Mutations in a minibinder against a DUF6894 domain

The target was a DUF6894 domain-containing protein from Sphingomonadales.

Target sequence: MTRYYFHLYNDEITHDEEGMELADLDAAREWGRREVQYQAAESVKAHGHLILSHRLVICDAGGEVATITFGDVVRVG

Starting binder sequence: MSIFDEAFEEQEKLPKLKEVAEELKKKAKEEGIKDIEEIKGLSEEEQIKKFLEFGSEKLERVKDKLSDEAKKSFNILKINMFFELRKKLKRLNQ

Folding the sequences together gives this model.
Amino acid sequence: MTRYYFHLYNDEITHDEEGMELADLDAAREWGRREVQYQAAESVKAHGHLILSHRLVICDAGGEVATITFGDVVRVG
Amino acid sequence: MSIFDEAFEEQEKLPKLKEVAEELKKKAKEEGIKDIEEIKGLSEEEQIKKFLEFGSEKLERVKDKLSDEAKKSFNILKINMFFELRKKLKRLNQ
């Protein structure tokens, strides 16, 4: 179990001060990917745009360990 | 304190969103979103799940009752509230 922090960089910045205990980085990435899917869908609904460089940054006590961009969870056909 | 009240209070702590959150909370209560608040016998996890499932539609019904200034920030406020609730839900499932 490791504490991970999920910082959201969309039309503003939302820092995660509390964090979450998750089994490992793979678990953090899996949760984070679902969250980015929600955020990307909401960006389209709310603002009519999808900025592929918007992202969720996952940190542990040592710093940044992963980044999931809105572009990582979408395919444009 | 209900999950409804808690969700708004977290946003009321942010200087940029305080007034919008206070206005939306007030209007939501006036329009009878108490069906979400009257989740008797449900765990905190179940209350969050119901708010995530039905709260967006109910809050959208209140949007037209907001001042023009509050309407500008409604989407950001809702997005932030739901992000915090999804994090809380994950913590409860640990």

All structures and changes in binding described here were predicted by computation, and none was measured.

Variant 1. Binder isoleucine 76 was mutated to serine and lysine 87 to asparagine, both in helix 5. Ile76 had rested against target Glu12, while Lys87 had formed a salt bridge with target Asp16 and lain against Met20 and Trp31. Benchmarked against the starting design, the variant ranked far lower for predicted binding and was dropped. It could not be placed reliably on the target. Asparagine lacks the charge and reach of lysine, a plausible cause, although the serine may have contributed.

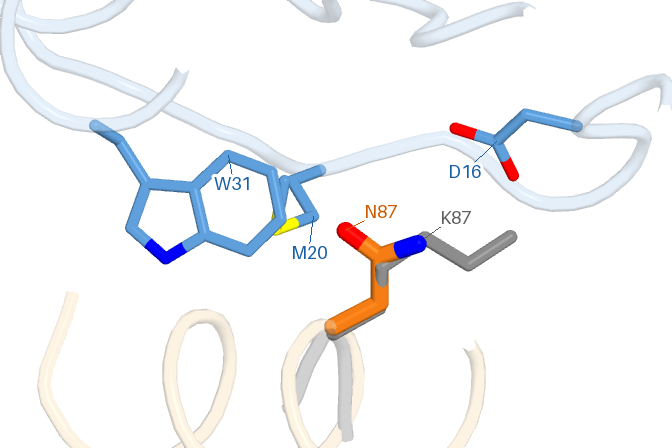
Lysine 87 to asparagine, overlaid on the earlier pose near target Asp16, Met20 and Trp31, with the old side chain gray, the new one orange and target residues blue. Only one of the repeated predictions is pictured each time, with dashes for its possible hydrogen bonds; the text follows the consensus of the predictions, so the two can differ.

Variant 2. Binder phenylalanine 83 became glycine and arginine 91 became methionine. Phe83 had nestled among target Leu8, Thr14, Glu35 and Leu56. Arg91 had paired with target Asp16 and Glu18, touched Met20 and hydrogen-bonded to the Gly19 backbone. For this binder, predicted association was strongly disfavored relative to the starting design, and no dependable binding geometry emerged. Glycine would leave a cavity and loosen the helix, and methionine cannot form salt bridges, so either mutation could have been responsible.

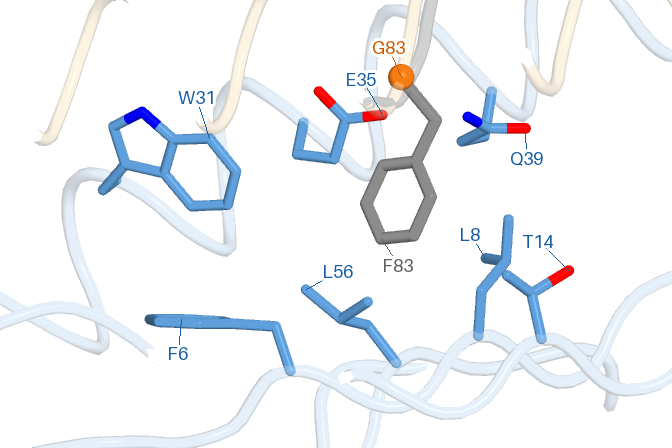
Phenylalanine 83 to glycine, overlaid on the earlier pose among target Leu8, Thr14, Glu35 and Leu56.

Variant 3. Binder isoleucine 76, which leaned on target Glu12, was changed to valine, and asparagine 80, which only grazed target Glu12 and Thr14, to aspartate. The swaps were predicted to leave a much weaker binder than the starting design, with an uncertain position on the target. A new carboxylate beside Glu12 may have been repelled, though the effect of the shorter valine could not be separated from this.

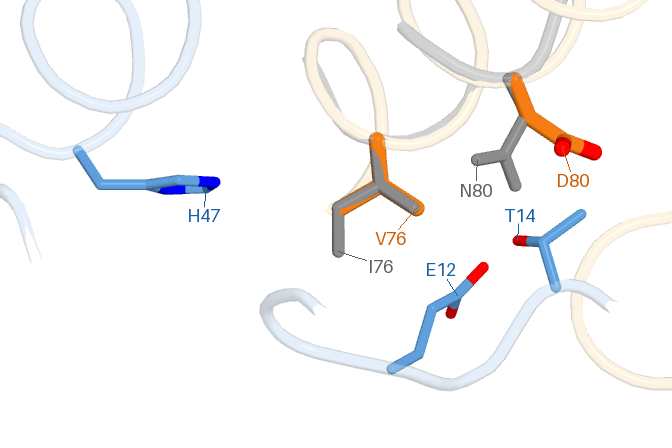
Isoleucine 76 to valine and asparagine 80 to aspartate, overlaid on the earlier pose near target Glu12, Thr14 and His47.

Variant 4. Binder asparagine 80, at the fringe of target Glu12 and Thr14, was mutated to valine. Set against the starting design, the variant ranked far lower for predicted binding. No trustworthy complex was obtained, and the faint original contacts did not explain so large a loss. Together with the aspartate variant, the result suggested that this site needed a side chain both polar and uncharged.

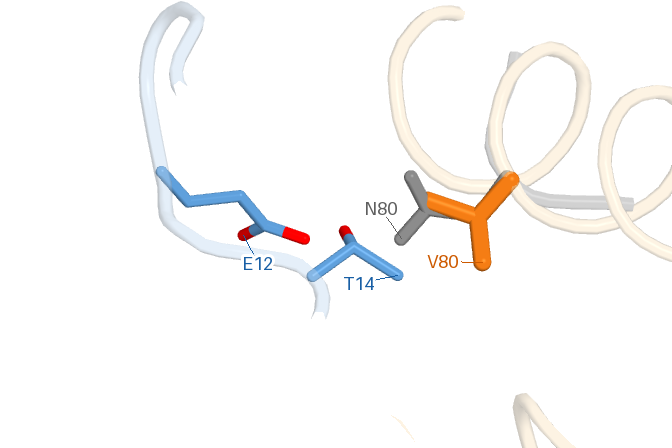
Asparagine 80 to valine, overlaid on the earlier pose beside target Glu12 and Thr14.

Variant 5. The binder received glutamate 84 to phenylalanine, lysine 87 to aspartate and lysine 90 to phenylalanine. Glu84 had brushed target Thr14, both lysines had lain against target Met20 and Trp31, and Lys87 had also paired with Asp16. Computed association was heavily disfavored relative to the starting design, and the binding geometry was unresolved. Facing Asp16 with another acid was a likely cause, but the bulky new rings may also have interfered.

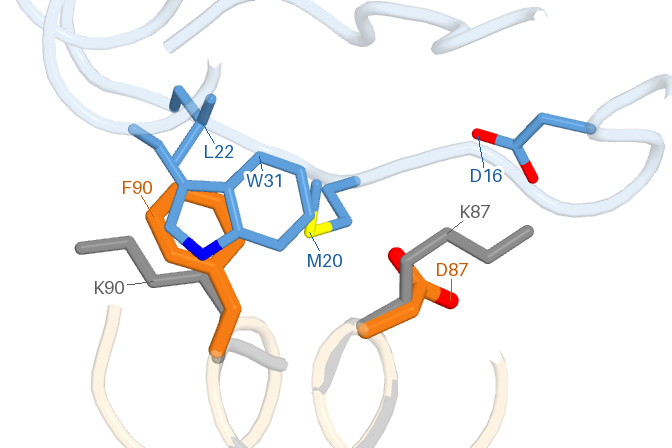
Lysine 87 to aspartate and lysine 90 to phenylalanine, overlaid on the earlier pose near target Asp16, Met20, Leu22 and Trp31.

Variant 6. Binder glutamate 22, in helix 2 and without lasting contact with the target, was changed to lysine. The swap was expected to leave about as good a binder as the starting design, which was retained. Lys22 also stayed clear of the target, probably the reason that reversing the charge mattered so little.

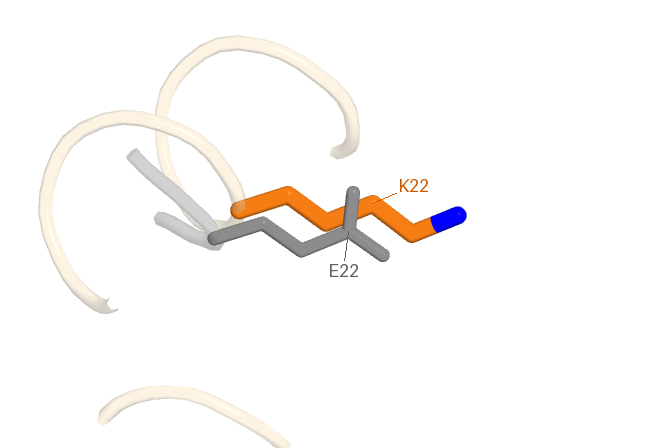
Glutamate 22 to lysine, with no target residue near enough to be drawn.

Variant 7. Binder isoleucine 79 became methionine, phenylalanine 83 became leucine and glutamine 94 became isoleucine. Ile79 had pressed on target Glu42, and Phe83 on target Leu8, Thr14, Glu35 and Leu56. The terminal Gln94 had skimmed target Met1, Glu21 and Leu22. Compared with the starting design, the variant ranked far lower for predicted binding and had no credible placement. Although the central side chains stayed hydrophobic, their altered shapes may have fitted poorly; no single mutation could be blamed.

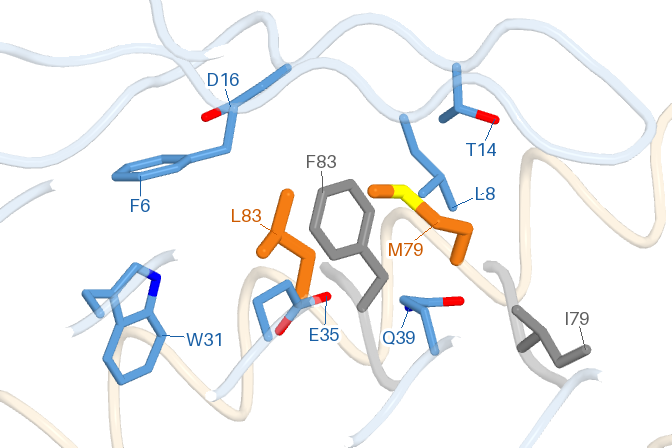
Phenylalanine 83 to leucine and isoleucine 79 to methionine, with target Phe6, Leu8, Thr14, Glu35 and Gln39.

Variant 8. Binder isoleucine 76, in contact with target Glu12, was mutated to threonine. Predicted association was favored over the starting design, and this variant became the best design so far. Thr76 still rested against Glu12, so the contacts did not account for the gain. Threonine keeps the branching of isoleucine while adding a hydroxyl, which may have suited a charged neighbor better. Serine and valine had been tried only alongside other mutations and offered no clean comparison.

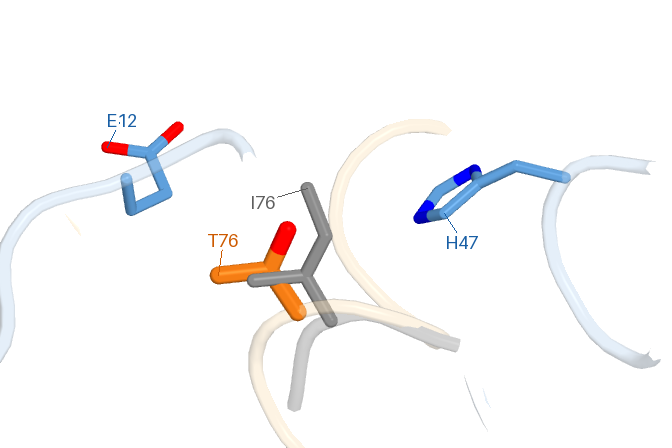
Isoleucine 76 to threonine, beside target Glu12 and His47.

Variant 9. With Thr76 in place, binder lysine 16 was changed to tyrosine, glutamate 69 to lysine and lysine 87 to arginine. Lys16, in helix 2, had formed a salt bridge with target Glu12, Glu69 had made no persistent contact, and Lys87 had paired with target Asp16 and touched Trp31. The swaps were predicted to leave a weaker binder than the best design so far and were discarded. Tyr16 only grazed target Glu12 and Ile13, and Lys69 remained off the interface. Arg87 preserved the lysine's contacts and reached Met20. Giving up the Glu12 salt bridge for so little contact may have been costly, but the arginine was also a candidate.

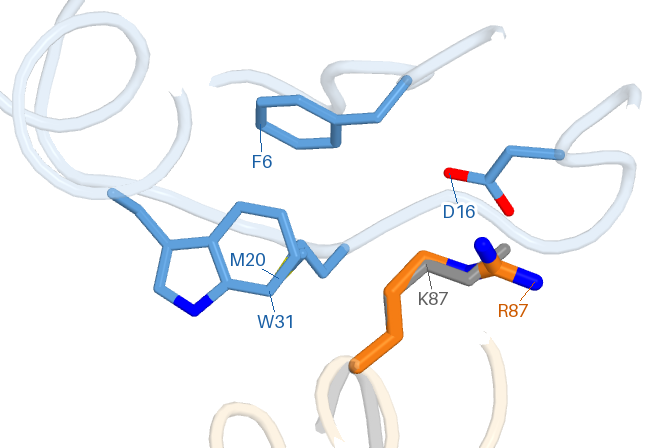
Lysine 87 to arginine, with target Phe6, Asp16, Met20 and Trp31.

Variant 10. Binder lysine 90, then lying across target Met20, Leu22 and Trp31, was mutated to histidine. Benchmarked against the best design so far, the variant ranked lower for predicted binding and was not kept. His90 touched the same residues, but binder Lys16 lost its salt bridge with target Glu12. The stiffer side chain may have shifted the binder in this background, a cost that the local contacts did not reveal.

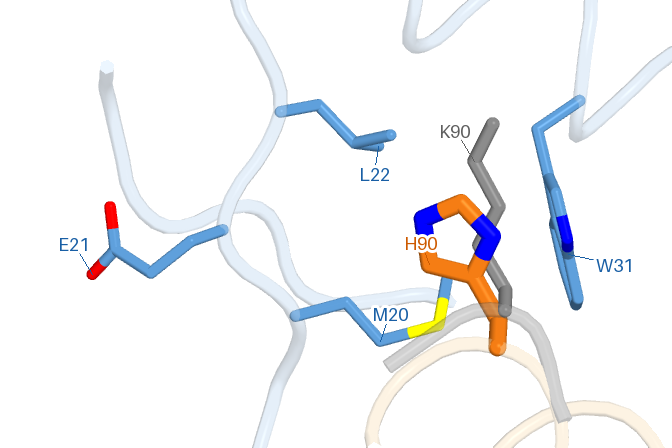
Lysine 90 to histidine, with target Met20, Glu21, Leu22 and Trp31.

Variant 11. Binder isoleucine 79, seated against target Glu42, became leucine. For this binder, modelled association was strongly disfavored relative to the best design so far. Leu79 still met Glu42, while binder Arg91, further along the helix, lost contact with target Met20. Since leucine and isoleucine differ only in branching, the site appeared to select for shape, and a small misfit may have displaced the helix.

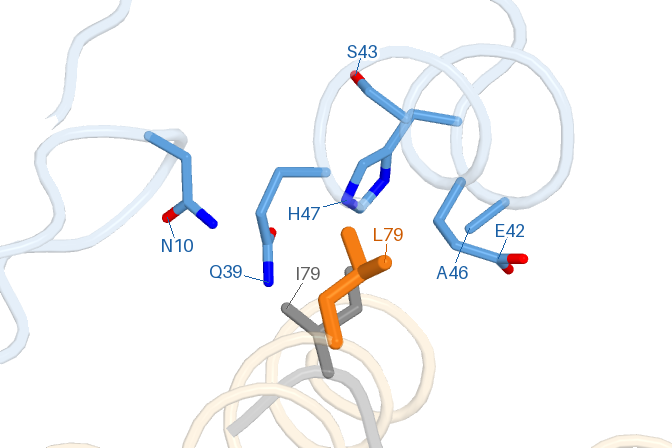
Isoleucine 79 to leucine, with target Asn10, Gln39, Glu42, Ala46 and His47.

Variant 12. Binder isoleucine 79 to leucine was combined with arginine 86 to methionine and lysine 87 to proline. Ile79 had touched target Glu42, Arg86 had paired with target Glu35 and lain along Tyr38, and Lys87 had engaged target Asp16 and Trp31. The swaps were expected to leave a far weaker binder than the best design so far, and no reliable complex was found. The leucine had already been damaging alone. The other mutations removed salt-bridging charges, and proline probably distorted the helix as well.

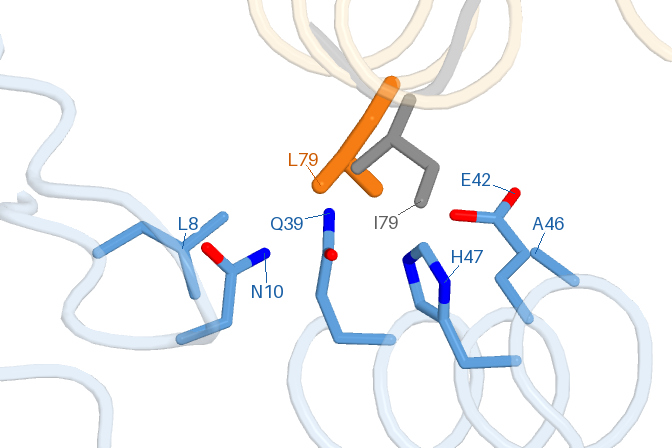
Isoleucine 79 to leucine, overlaid on the earlier pose near target Leu8, Gln39, Glu42 and Ala46.

Variant 13. Binder asparagine 75 was mutated to glutamine, phenylalanine 83 to histidine and glutamine 94 to isoleucine. Asn75 and Gln94 had hydrogen-bonded to the backbones of target Ala46 and Glu21, respectively, and Phe83 had sat among target Phe6, Leu8, Thr14, Glu35 and Leu56. Against the best design so far, the variant ranked far lower for predicted binding, and its placement was uncertain. Polar histidine may have suited the largely hydrophobic pocket poorly, but the other mutations also put the backbone hydrogen bonds at risk.

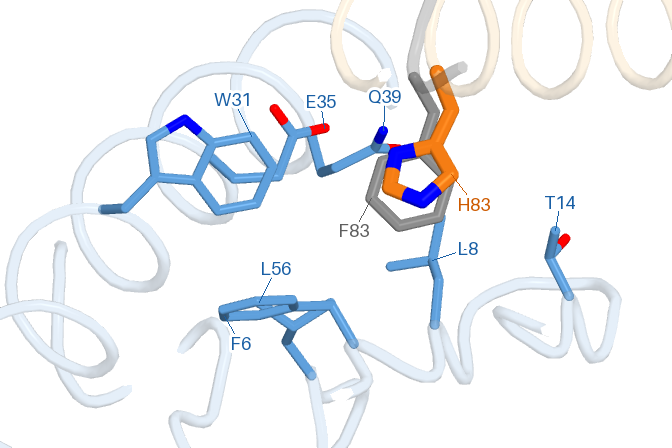
Phenylalanine 83 to histidine, overlaid on the earlier pose among target Phe6, Leu8, Thr14, Glu35 and Leu56.

Variant 14. Binder lysine 16, the salt-bridge partner of target Glu12, became tyrosine, and glutamate 84, which brushed target Thr14, also became tyrosine. Predicted association was favored over the best design so far, and both mutations were carried forward with Thr76. Tyr16 now lay against Glu12, whereas Tyr84 made no sustained contact. Closer packing than in variant 9 may have compensated for the lost salt bridge, and removing Glu84 may have eased repulsion from an acidic surface. Neither effect was isolated.

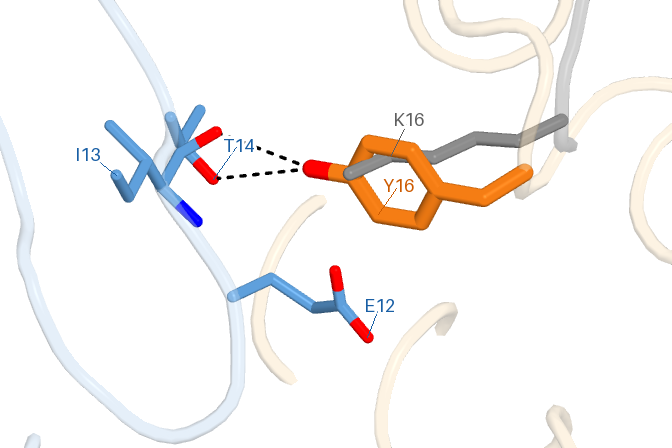
Lysine 16 to tyrosine, with target Glu12, Ile13 and Thr14.

Variant 15. Binder lysine 87, paired with target Asp16 and resting on Met20 and Trp31, was changed to arginine. The swap was predicted to leave a much weaker binder than the best design so far and was set aside. Arg87 retained all those contacts, but binder Arg86 lost a salt bridge with target Glu42. The larger charged group may have disturbed its neighbor in this setting, though the contacts hardly explained the size of the drop.

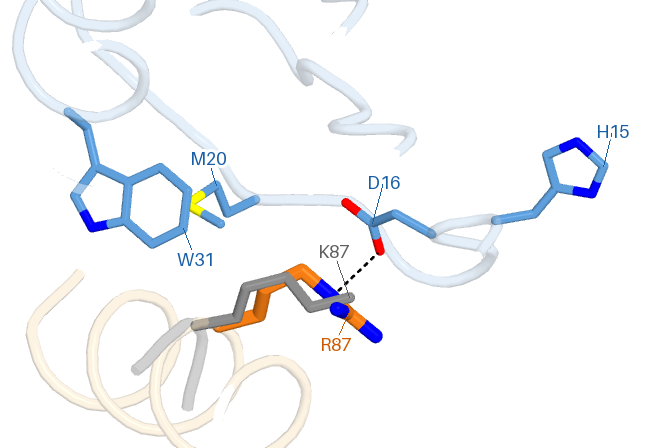
Lysine 87 to arginine, with target His15, Asp16, Met20 and Trp31.

Variant 16. Binder leucine 14 was mutated to lysine, serine 56 to glutamate and lysine 87 to arginine. Leu14, in a loop, and Ser56, in helix 4, had made no stable contact, while Lys87 had engaged target Asp16, Met20 and Trp31. Benchmarked against the best design so far, the variant ranked higher for predicted binding, and all three mutations were adopted. Lys14 formed a salt bridge with target Glu12 and a hydrogen bond with Thr14, Glu56 paired with target Lys45, and Arg87 kept the lysine's partners. Binder Tyr16 and Asn80 gained hydrogen bonds to Glu12. Binder Arg91 gained contact with target Gly19 but lost its Glu18 salt bridge, and Phe83 slipped away from target Phe6. Because arginine alone had been harmful, the benefit probably involved the new charge pairs, although their separate contributions were unknown.

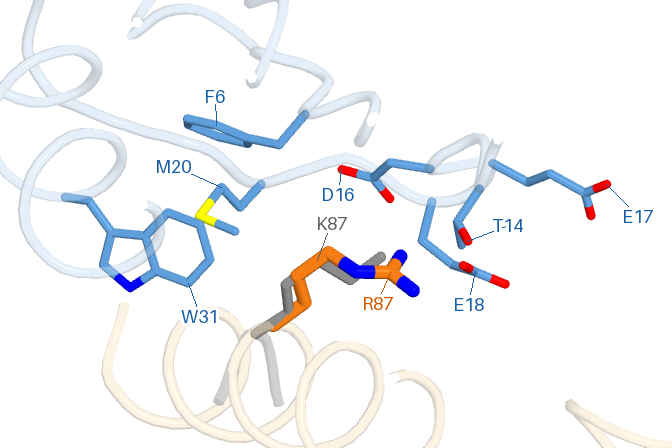
Lysine 87 to arginine, with target Phe6, Asp16, Glu18, Met20 and Trp31.

Variant 17. Binder methionine 1 became glycine, leucine 77 became phenylalanine and lysine 90 became histidine. Of these, only Lys90 had consistently touched the target, at Met20 and Trp31. Computed association was roughly on par with the best design so far, which remained in place. Gly1 and Phe77 stayed off the interface. His90 kept Met20, exchanged Trp31 for Leu22 and hydrogen-bonded to the target Glu21 backbone. Binder Phe83 regained target Phe6 and Arg91 regained its Glu18 salt bridge, while Arg91 lost Gly19 and Gln94 lost Met20. These gains and losses may have cancelled, and the contrast with variant 10 suggested that the effect of histidine depended on context.

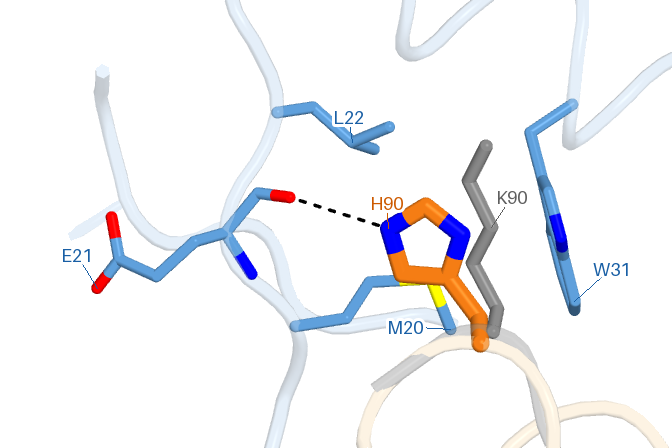
Lysine 90 to histidine, with target Met20, Glu21, Leu22 and Trp31.

Variant 16 was the best design overall. It carried leucine 14 to lysine, lysine 16 to tyrosine, serine 56 to glutamate, isoleucine 76 to threonine, glutamate 84 to tyrosine and lysine 87 to arginine. Its predicted binding was far better than that of the starting design, and its interface was modelled with confidence.

Final binder sequence: MSIFDEAFEEQEKKPYLKEVAEELKKKAKEEGIKDIEEIKGLSEEEQIKKFLEFGEEKLERVKDKLSDEAKKSFNTLKINMFFYLRRKLKRLNQ

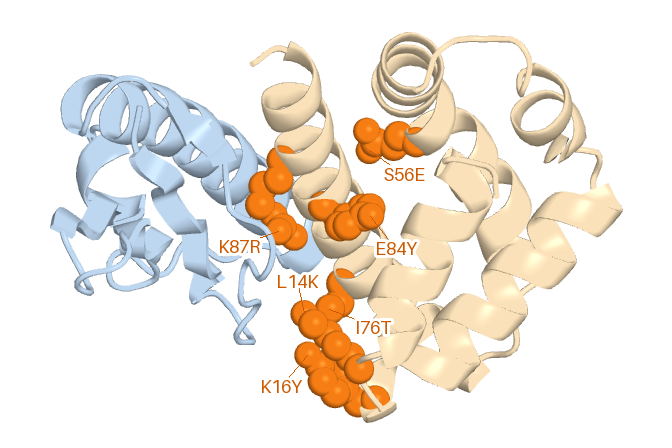
The whole final complex, with the target pale blue, the binder pale orange and side chains that differ from the start as orange spheres.

The predictions favored a binder whose helix 5 presented well-fitted hydrophobic side chains among basic ones. Phe83 sat among target Leu8, Thr14, Glu35 and Leu56, and branched Ile79 met Glu42. Long, positive side chains served the acidic and nonpolar surface nearby: Arg86 at target Glu35 and Tyr38, lysine or arginine 87 at Asp16, Met20 and Trp31, Lys90 at Met20 and Trp31, and Arg91 along Glu18 to Met20. The amides of binder Asn75 and Gln94 held the target backbone at Ala46 and Glu21. Around target Glu12, the predictions favored polar or positive partners, namely binder Lys14, Tyr16, Thr76 and Asn80, while binder Glu56 complemented target Lys45.

The predictions argued against leucine at binder position 79 and valine at 80, each harmful alone. They also disfavored replacing Phe83, placing acids opposite target Glu12 or Asp16, and putting proline in helix 5, although these changes were seen only in combinations. Arginine at 87 was favored only together with Lys14 and Glu56, so even a conservative exchange had to be judged with the rest of the interface.